# Reading an interface: a minibinder for a YlxR domain protein

The target is a YlxR domain-containing protein from Zetaproteobacteria, and the sequence here may be just one domain of it.

Target sequence: MLRLVVDDEGQIWPDFSAKLPGRGVYLCMSPTCLQGLSDKRLGVLNRDFSPQLPQWLVLQQRLSDMLGLRINQLMTGMRRRAAIGRDAVMHRMWKKEKLLVLFAADAGDALVRQVQDAVEKRDESMQRSPVLVSTLDADQLGLAMAREKVSVVAFSWANPVAKFQQLCVWQQVLENLSASTKQKESKVTNGE

Starting binder, 63 residues: MSEAQRKFQKFLEIFAKFQDTGDEKLKKKLLRMFKILKEMLKNDPETREQLFVHYYTTLQHEN

This is the structural model for those sequences.
Amino acid sequence: MLRLVVDDEGQIWPDFSAKLPGRGVYLCMSPTCLQGLSDKRLGVLNRDFSPQLPQWLVLQQRLSDMLGLRINQLMTGMRRRAAIGRDAVMHRMWKKEKLLVLFAADAGDALVRQVQDAVEKRDESMQRSPVLVSTLDADQLGLAMAREKVSVVAFSWANPVAKFQQLCVWQQVLENLSASTKQKESKVTNGE
Amino acid sequence: MSEAQRKFQKFLEIFAKFQDTGDEKLKKKLLRMFKILKEMLKNDPETREQLFVHYYTTLQHEN
Repeated sequence: MLRLVVDDEGQIWPDFSAKLPGRGVYLCMSPTCLQGLSDKRLGVLNRDFSPQLPQWLVLQQRLSDMLGLRINQLMTGMRRRAAIGRDAVMHRMWKKEKLLVLFAADAGDALVRQVQDAVEKRDESMQRSPVLVSTLDADQLGLAMAREKVSVVAFSWANPVAKFQQLCVWQQVLENLSASTKQKESKVTNGE
Repeated sequence: MSEAQRKFQKFLEIFAKFQDTGDEKLKKKLLRMFKILKEMLKNDPETREQLFVHYYTTLQHEN
């Protein structure tokens, strides 16, 4: 559930920390819930707010922009506790702790296979460690880690890491929704 | 590029430095710039949206 708040101009903003001032309502972030949203449905969710509501397309873009920015902020804050690069990640797996493993978008297949195999072997005897693929390429992920290029990083599990994973899941749901819309538009254009 | 657009680009540069450092002086500067830019961008809703995105994502916590 995502908290939404209304500002003094009547605009609705996502509140990822649930700490922004004002009246809040909650939005279900599941794929089914988001696929069913519309301008009319937002009006029902916000009956206690101003009658001036953003269009769903505007809120969708706003949410996408804020997710990207918040994910980057969390990643920067987690940097000091990261195992950065293949060798560091493989070494960190010897510790008895839950990890989040994150690959750059352009990580090579051999690297991904090697690290995933190590995670799977480890998970047979430990709690499952999630594996994600970032929207950032190796240069961008490197910048976030204060390095030149980074193809893989691991974070020891903690509350900021759990929040990071949650936001990445929501980001993926929104990206899948946008891709479905683009695919539908392309089919209509090509079907002349 | 308008004066408002140029000032918003400066805001983004300082914002990036704040994200990297956590420097509270930069946060205070960004909050002052936000107040000015909120008014300067009244007729540029697309840019104003991005200003508020940065504000509500990062800066609104603890004035």

The site combines a helical stretch of the target, from Arg62 to Arg79, with strands and loops between Asp7 and Leu20. At the start, the binder engages it mainly through helix 3. Binder Phe52 and Tyr56 lie against target Trp13, while binder Arg48 and Glu49 form salt bridges with target Glu9 and Arg62, respectively.

All structures and binding outcomes here are computed, and none has been measured. Each mutant is built on the running best, the highest-ranked design so far, and compared with it. Substitutions always refer to the binder.

## 1. Lys38→Leu and Arg48→Ser

Predicted affinity after Lys38→Leu with Arg48→Ser is sharply reduced. In the starting design, Lys38 on helix 2 grazes target Asp8 and Glu9, and Arg48 on helix 3 pairs with that same Glu9. The mutant cannot be placed on the target with confidence. Removing positive charge beside an acidic patch is a plausible cause, though we cannot divide the blame between the substitutions. Both are dropped.

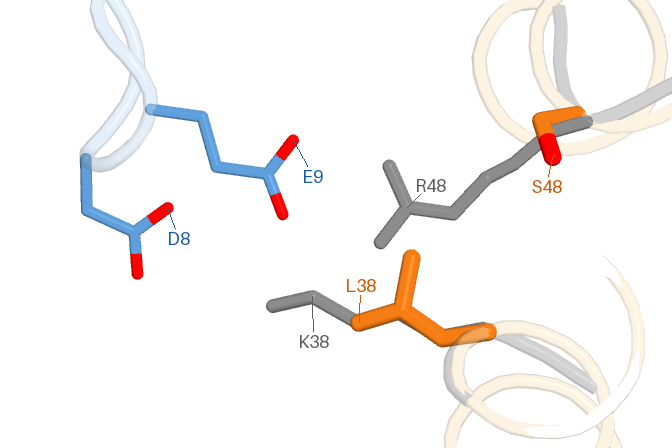
Lys38→Leu and Arg48→Ser laid onto the earlier pose near target Asp8 and Glu9, with old side chains gray, new ones orange and target residues blue. Dashes in these pictures mark polar contacts in a single prediction; a bond that most other predictions lack is treated as absent in the text.

## 2. Glu49→Ser

The calculation places Glu49→Ser level with the running best. On helix 3, the salt bridge to target Arg62 gives way to a serine that only brushes Arg62 and Trp13. Elsewhere, binder Thr57 leaves target Arg70, while binder Gln19 gains hydrogen bonds to target Gln73 and the Leu69 backbone, which may compensate. The starting design stays.

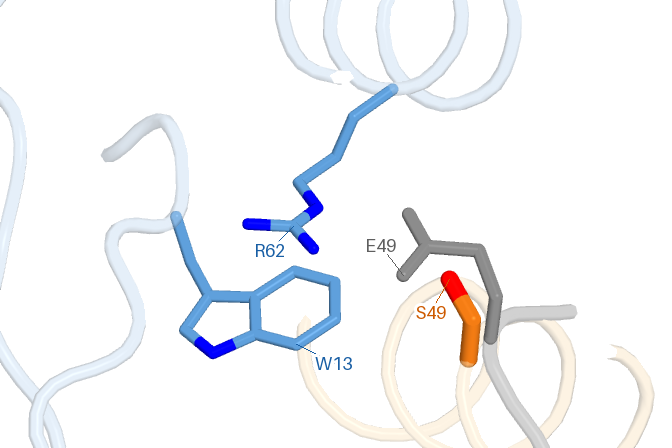
Glu49→Ser beside target Trp13 and Arg62.

## 3. Phe15→Arg and Glu62→Asp

The mutant with Phe15→Arg and Glu62→Asp is predicted to bind more avidly than the running best. On helix 1, Phe15 rests against target Leu69, whereas Arg15 finds no lasting partner. In the binder's terminal loop, Glu62 has no stable contact, but the shorter Asp62 forms salt bridges with target Lys19 and Arg70.

Binder Lys38 also pairs with target Asp8, and binder Leu59 meets target Leu20, while binder Gln50 and Val53 lose target Asp65. The new charge pairing is an attractive explanation, but neither substitution is tested alone. Both are carried forward.

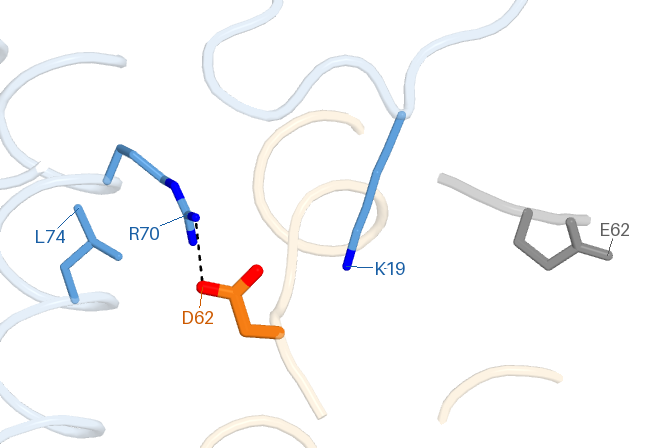
Glu62→Asp with target Lys19, Arg70 and Leu74, the old binder laid onto the new pose.

## 4. Glu49→Arg

The Glu49→Arg mutant is predicted to bind far less tightly than the running best. Glu49 lies against target Trp13 and pairs with target Arg62. Arginine gives up both and pairs with target Asp65 instead. Since neutral serine is tolerated in the starting design, the likely trouble is a bulky positive side chain beside the positive Arg62. We keep Glu49.

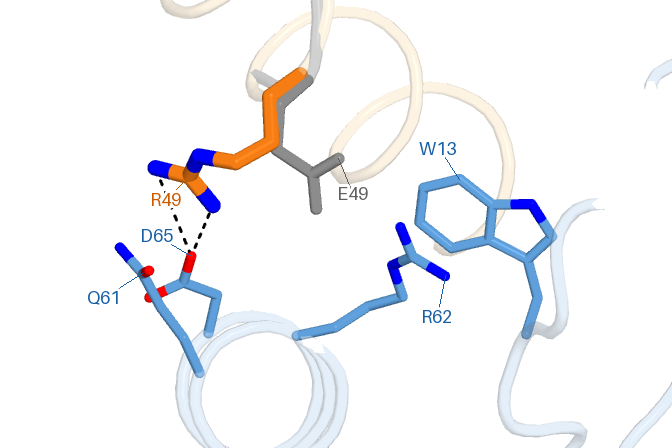
Glu49→Arg among target Trp13, Gln61, Arg62 and Asp65.

## 5. Asp20→Glu

For Asp20→Glu, the short version is little or no predicted change in binding. Neither acid holds a persistent contact with the target from this helix 1 position. The charge is preserved, and the extra methylene apparently reaches nothing useful. Asp20 stays.

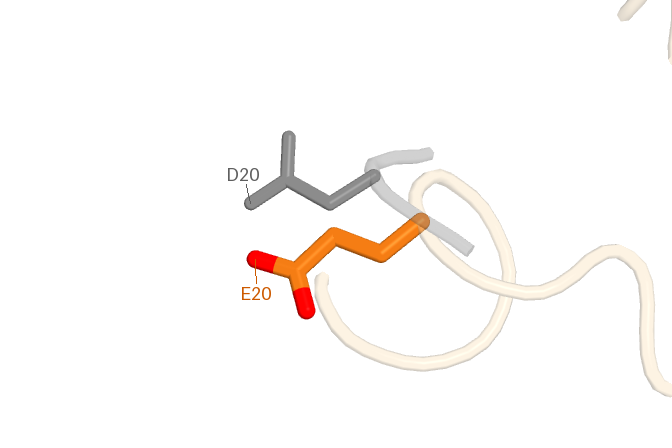
Asp20→Glu, with no target residue near enough to draw.

## 6. Gln19→Asn

Computed affinity after Gln19→Asn is essentially unchanged. Both amides sit against target Gln73 from helix 1, so shortening the side chain preserves the contact. Binder Lys38, Gln50 and Tyr56 gain polar contacts with target Glu9, Asp65 and Asp7, respectively, yet these bring no clear predicted benefit. We retain Gln19.

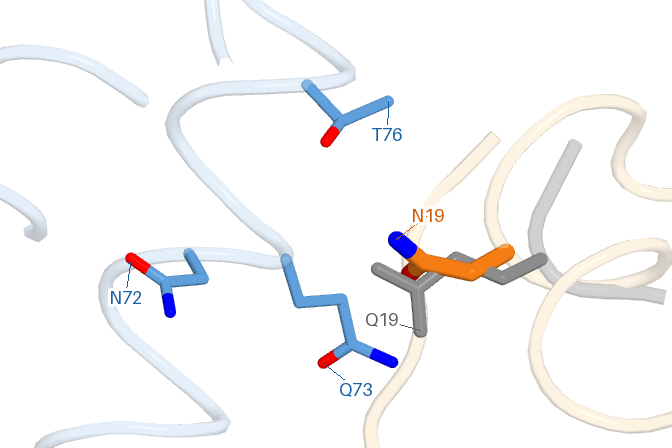
Gln19→Asn near target Asn72, Gln73 and Thr76.

## 7. Lys38→Ala and Glu49→Ala

The model puts Lys38→Ala with Glu49→Ala far below the running best. Lys38 loses its salt bridge to target Asp8, and Ala38 has no regular partner. Ala49 cannot pair with target Arg62 and only skims Trp13. The earlier tolerance of Ser49 casts suspicion on position 38, but that result comes from a different background, and the losses may compound. Neither alanine is kept.

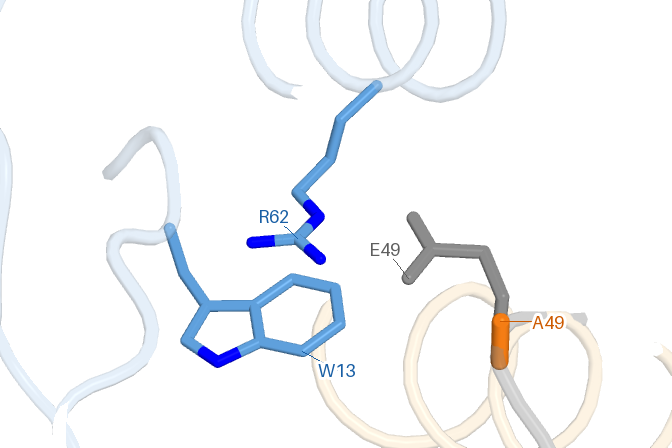
Glu49→Ala next to target Trp13 and Arg62.

## 8. Lys38→Tyr

The Lys38→Tyr mutant is expected to bind much less avidly than the running best. The salt bridge to target Asp8 disappears and the binder adopts a different pose, with the tyrosine against target Trp13, Met66 and Leu69. Every replacement of Lys38 so far accompanies a large predicted loss, and here it is the only change. We infer that its charge helps orient the binder, and Lys38 stays.

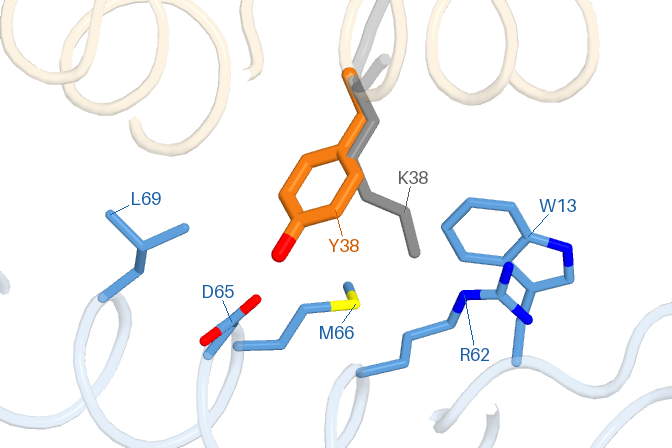
Lys38→Tyr with target Trp13, Arg62, Asp65, Met66 and Leu69, the old binder laid onto the new pose.

## 9. Gln60→His

In the model, the Gln60→His mutant binds less tightly than the running best. From the end of helix 3, Gln60 hydrogen-bonds to the backbone of target Pro14, Phe16 and Ser17, and to the Ser17 side chain. Of these bonds, histidine retains only the one to Phe16. It also loses contact with target Leu20, and binder His61 lets go of target Lys19. A flexible amide, able to donate and accept hydrogen bonds, seems to fit this loop better than a rigid ring. Gln60 is kept.

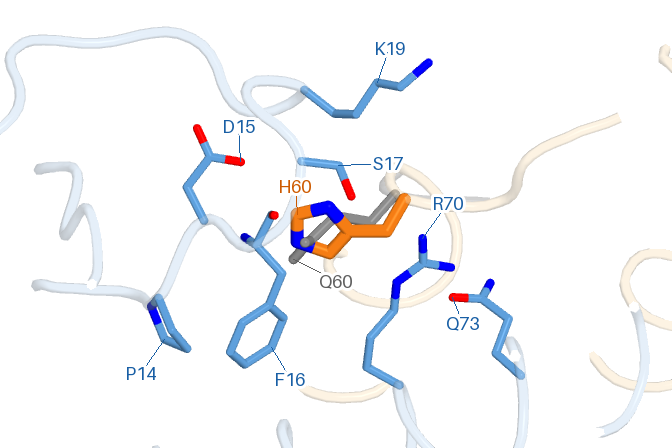
Gln60→His beside target Pro14, Asp15, Phe16, Ser17, Lys19, Arg70 and Gln73.

## 10. Tyr56→Val

In brief, Tyr56→Val means much worse predicted binding. Tyr56, on helix 3, lies against target Trp13 and Leu20. Valine still reaches both and adds target Met66, although binder Glu49 slips off Trp13. The contacts alone hardly explain so large a drop. Perhaps a short, β-branched side chain fills this hydrophobic space poorly. Tyr56 remains.

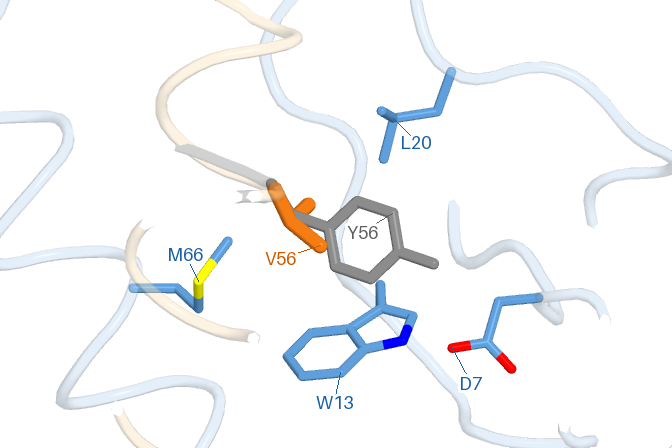
Tyr56→Val among target Asp7, Trp13, Leu20 and Met66.

## 11. Thr57→Val

Modelled affinity after Thr57→Val is improved. On helix 3, threonine contacts target Leu69 and Gln73. Valine sits against target Met66 and Leu69 and preserves the backbone hydrogen bond to Gln73. Exchanging a hydroxyl for a methyl keeps the shape and probably suits these nonpolar neighbors better. Binder Gln19 also gains hydrogen bonds to target Asn72 and Thr76. Val57 joins the running best.

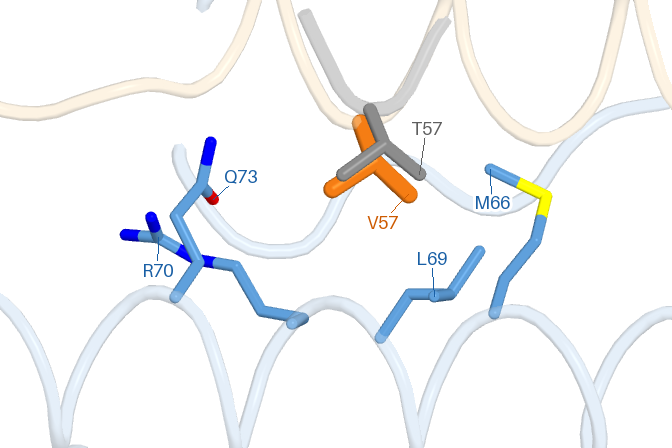
Thr57→Val with target Met66, Leu69, Arg70 and Gln73.

## 12. Glu49→Asp and Phe52→His

The calculation ranks Glu49→Asp with Phe52→His far below the running best. Both helix 3 positions still touch target Trp13, and Asp49 still pairs with target Arg62. The losses lie elsewhere: binder Gln19, Asp20 and Lys38 give up polar contacts with target Asn72, Arg79 and Glu9, respectively. Smaller side chains may shift how the binder sits, but the local contacts do not explain the result or single out either substitution. Both are discarded.

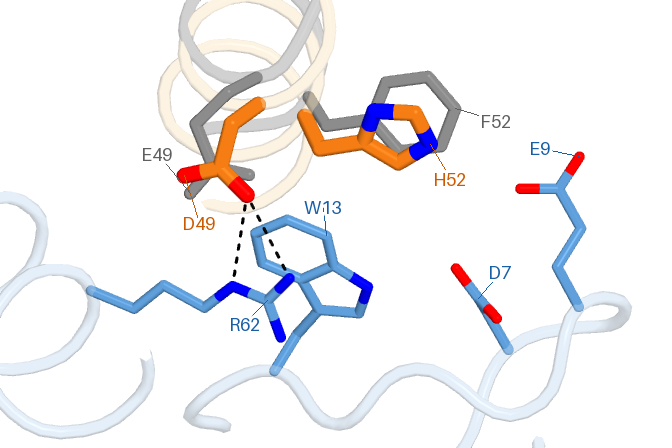
Glu49→Asp and Phe52→His near target Asp7, Glu9, Trp13 and Arg62.

## 13. Val53→Lys

The Val53→Lys mutant is expected to bind more avidly than the running best. From helix 3, valine reaches only target Met66. Lysine extends along target Arg62, Asp65 and Met66 and forms a salt bridge with Asp65, while binder Tyr56 gains a hydrogen bond to target Asp7. Lysine appears well suited to this border, with a hydrocarbon stem for the methionine and a charged tip for the aspartate. Lys53 is carried forward.

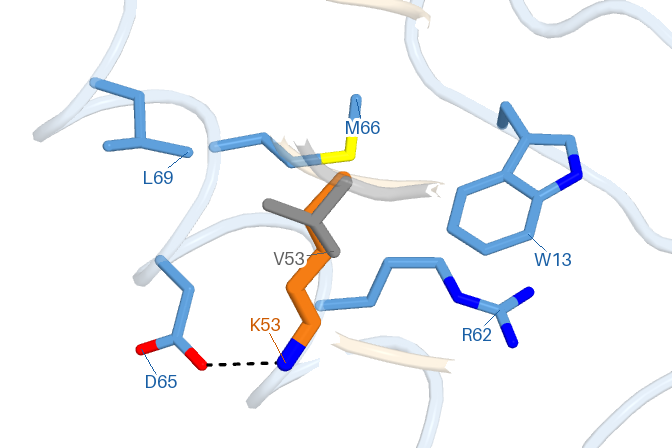
Val53→Lys among target Trp13, Arg62, Asp65, Met66 and Leu69.

## 14. Asp20→Asn

The Asp20→Asn mutant is predicted to bind about as tightly as the running best. In the current design, Asp20 forms a salt bridge with target Arg79, and asparagine replaces it with a hydrogen bond. A neutral polar partner therefore seems sufficient at this edge of the site. We keep Asp20.

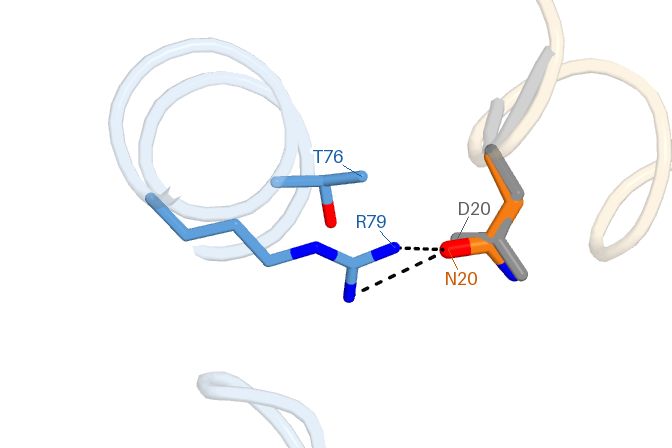
Asp20→Asn beside target Thr76 and Arg79.

## 15. Lys53→Ile

For Lys53→Ile, the upshot is worse predicted binding. Like valine before it, isoleucine touches only target Met66. The Asp65 salt bridge and the Arg62 contact vanish, as does the bond from binder Tyr56 to target Asp7. Both branched hydrophobic residues rank below lysine, suggesting that reach and charge matter here. Lys53 stays.

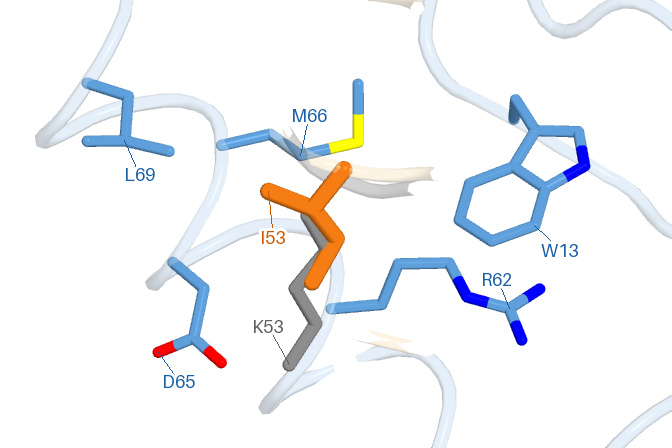
Lys53→Ile with target Trp13, Arg62, Asp65, Met66 and Leu69.

## 16. Tyr56→Leu

Predicted affinity after Tyr56→Leu is about the same. Leucine loses the hydrogen bond to target Asp7 but keeps Trp13 and Leu20 and adds Met66, while binder Val57 picks up target Arg70. In an earlier background, Val56 has those same partners and fares far worse. The position thus seems to need sufficient hydrophobic reach, with ring and hydroxyl optional. Tyr56 is retained.

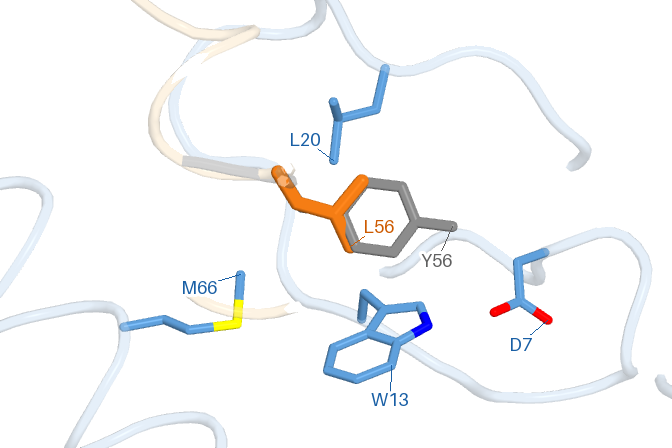
Tyr56→Leu among target Asp7, Trp13, Leu20 and Met66.

## 17. Phe52→Lys and Asn63→Gln

The model places Phe52→Lys with Asn63→Gln level with the running best. Lys52 keeps phenylalanine's contact with target Trp13 and adds salt bridges to target Asp7 and Glu9. However, binder Lys38 loses Glu9, so the lysines may simply trade a partner. At the binder's C-terminus, Asn63 grazes target Lys19, whereas Gln63 has no settled contact. Neither substitution is adopted.

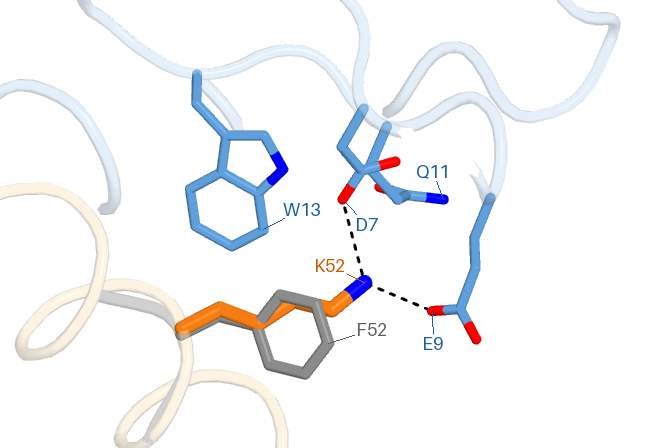
Phe52→Lys near target Asp7, Glu9, Gln11 and Trp13.

## The resulting design

The best design overall is mutant 13, carrying Phe15→Arg, Val53→Lys, Thr57→Val and Glu62→Asp. It is predicted to bind far better than the starting design, and its interface is modelled with confidence.

Final binder: MSEAQRKFQKFLEIRAKFQDTGDEKLKKKLLRMFKILKEMLKNDPETREQLFKHYYVTLQHDN

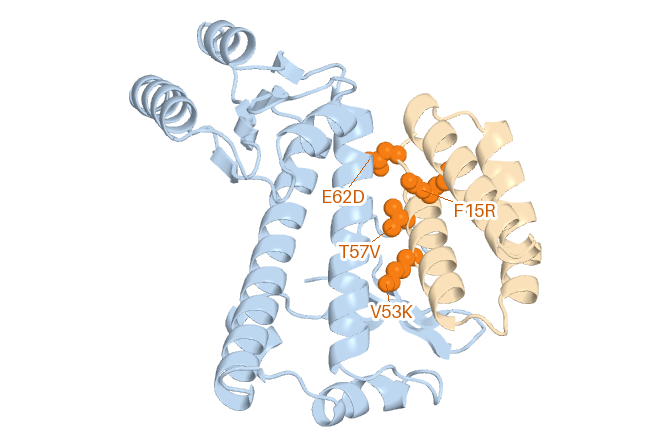
The final complex, with the target pale blue, the binder pale orange and side chains that differ from the start shown as orange spheres.

## What this target wants

The predictions favor a hydrophobic center on binder helix 3. Position 56 needs a sizable side chain, tyrosine or leucine, against target Trp13 and Leu20. At 57, valine is preferred to threonine against target Met66 and Leu69. Position 52 also covers Trp13, with either phenylalanine or, in a double mutant, lysine.

Around this center, the predictions favor complementary charge: binder Lys38 and Arg48 toward the target's Asp8 and Glu9 patch, Lys53 toward target Asp65, and Glu49 toward target Arg62, although Ser49 is tolerated early on. Binder Asp62 pairs with target Lys19 and Arg70. Its contribution is never isolated, and neither is that of Arg48. Binder Gln60 supplies an amide for the target's loop backbone, while positions 19 and 20 accept conservative polar changes.

The changes to avoid, on these predictions, are uncharged replacements for Lys38, arginine at 49, branched hydrophobic residues at 53, valine at 56, histidine at 60, and Asp49 combined with His52.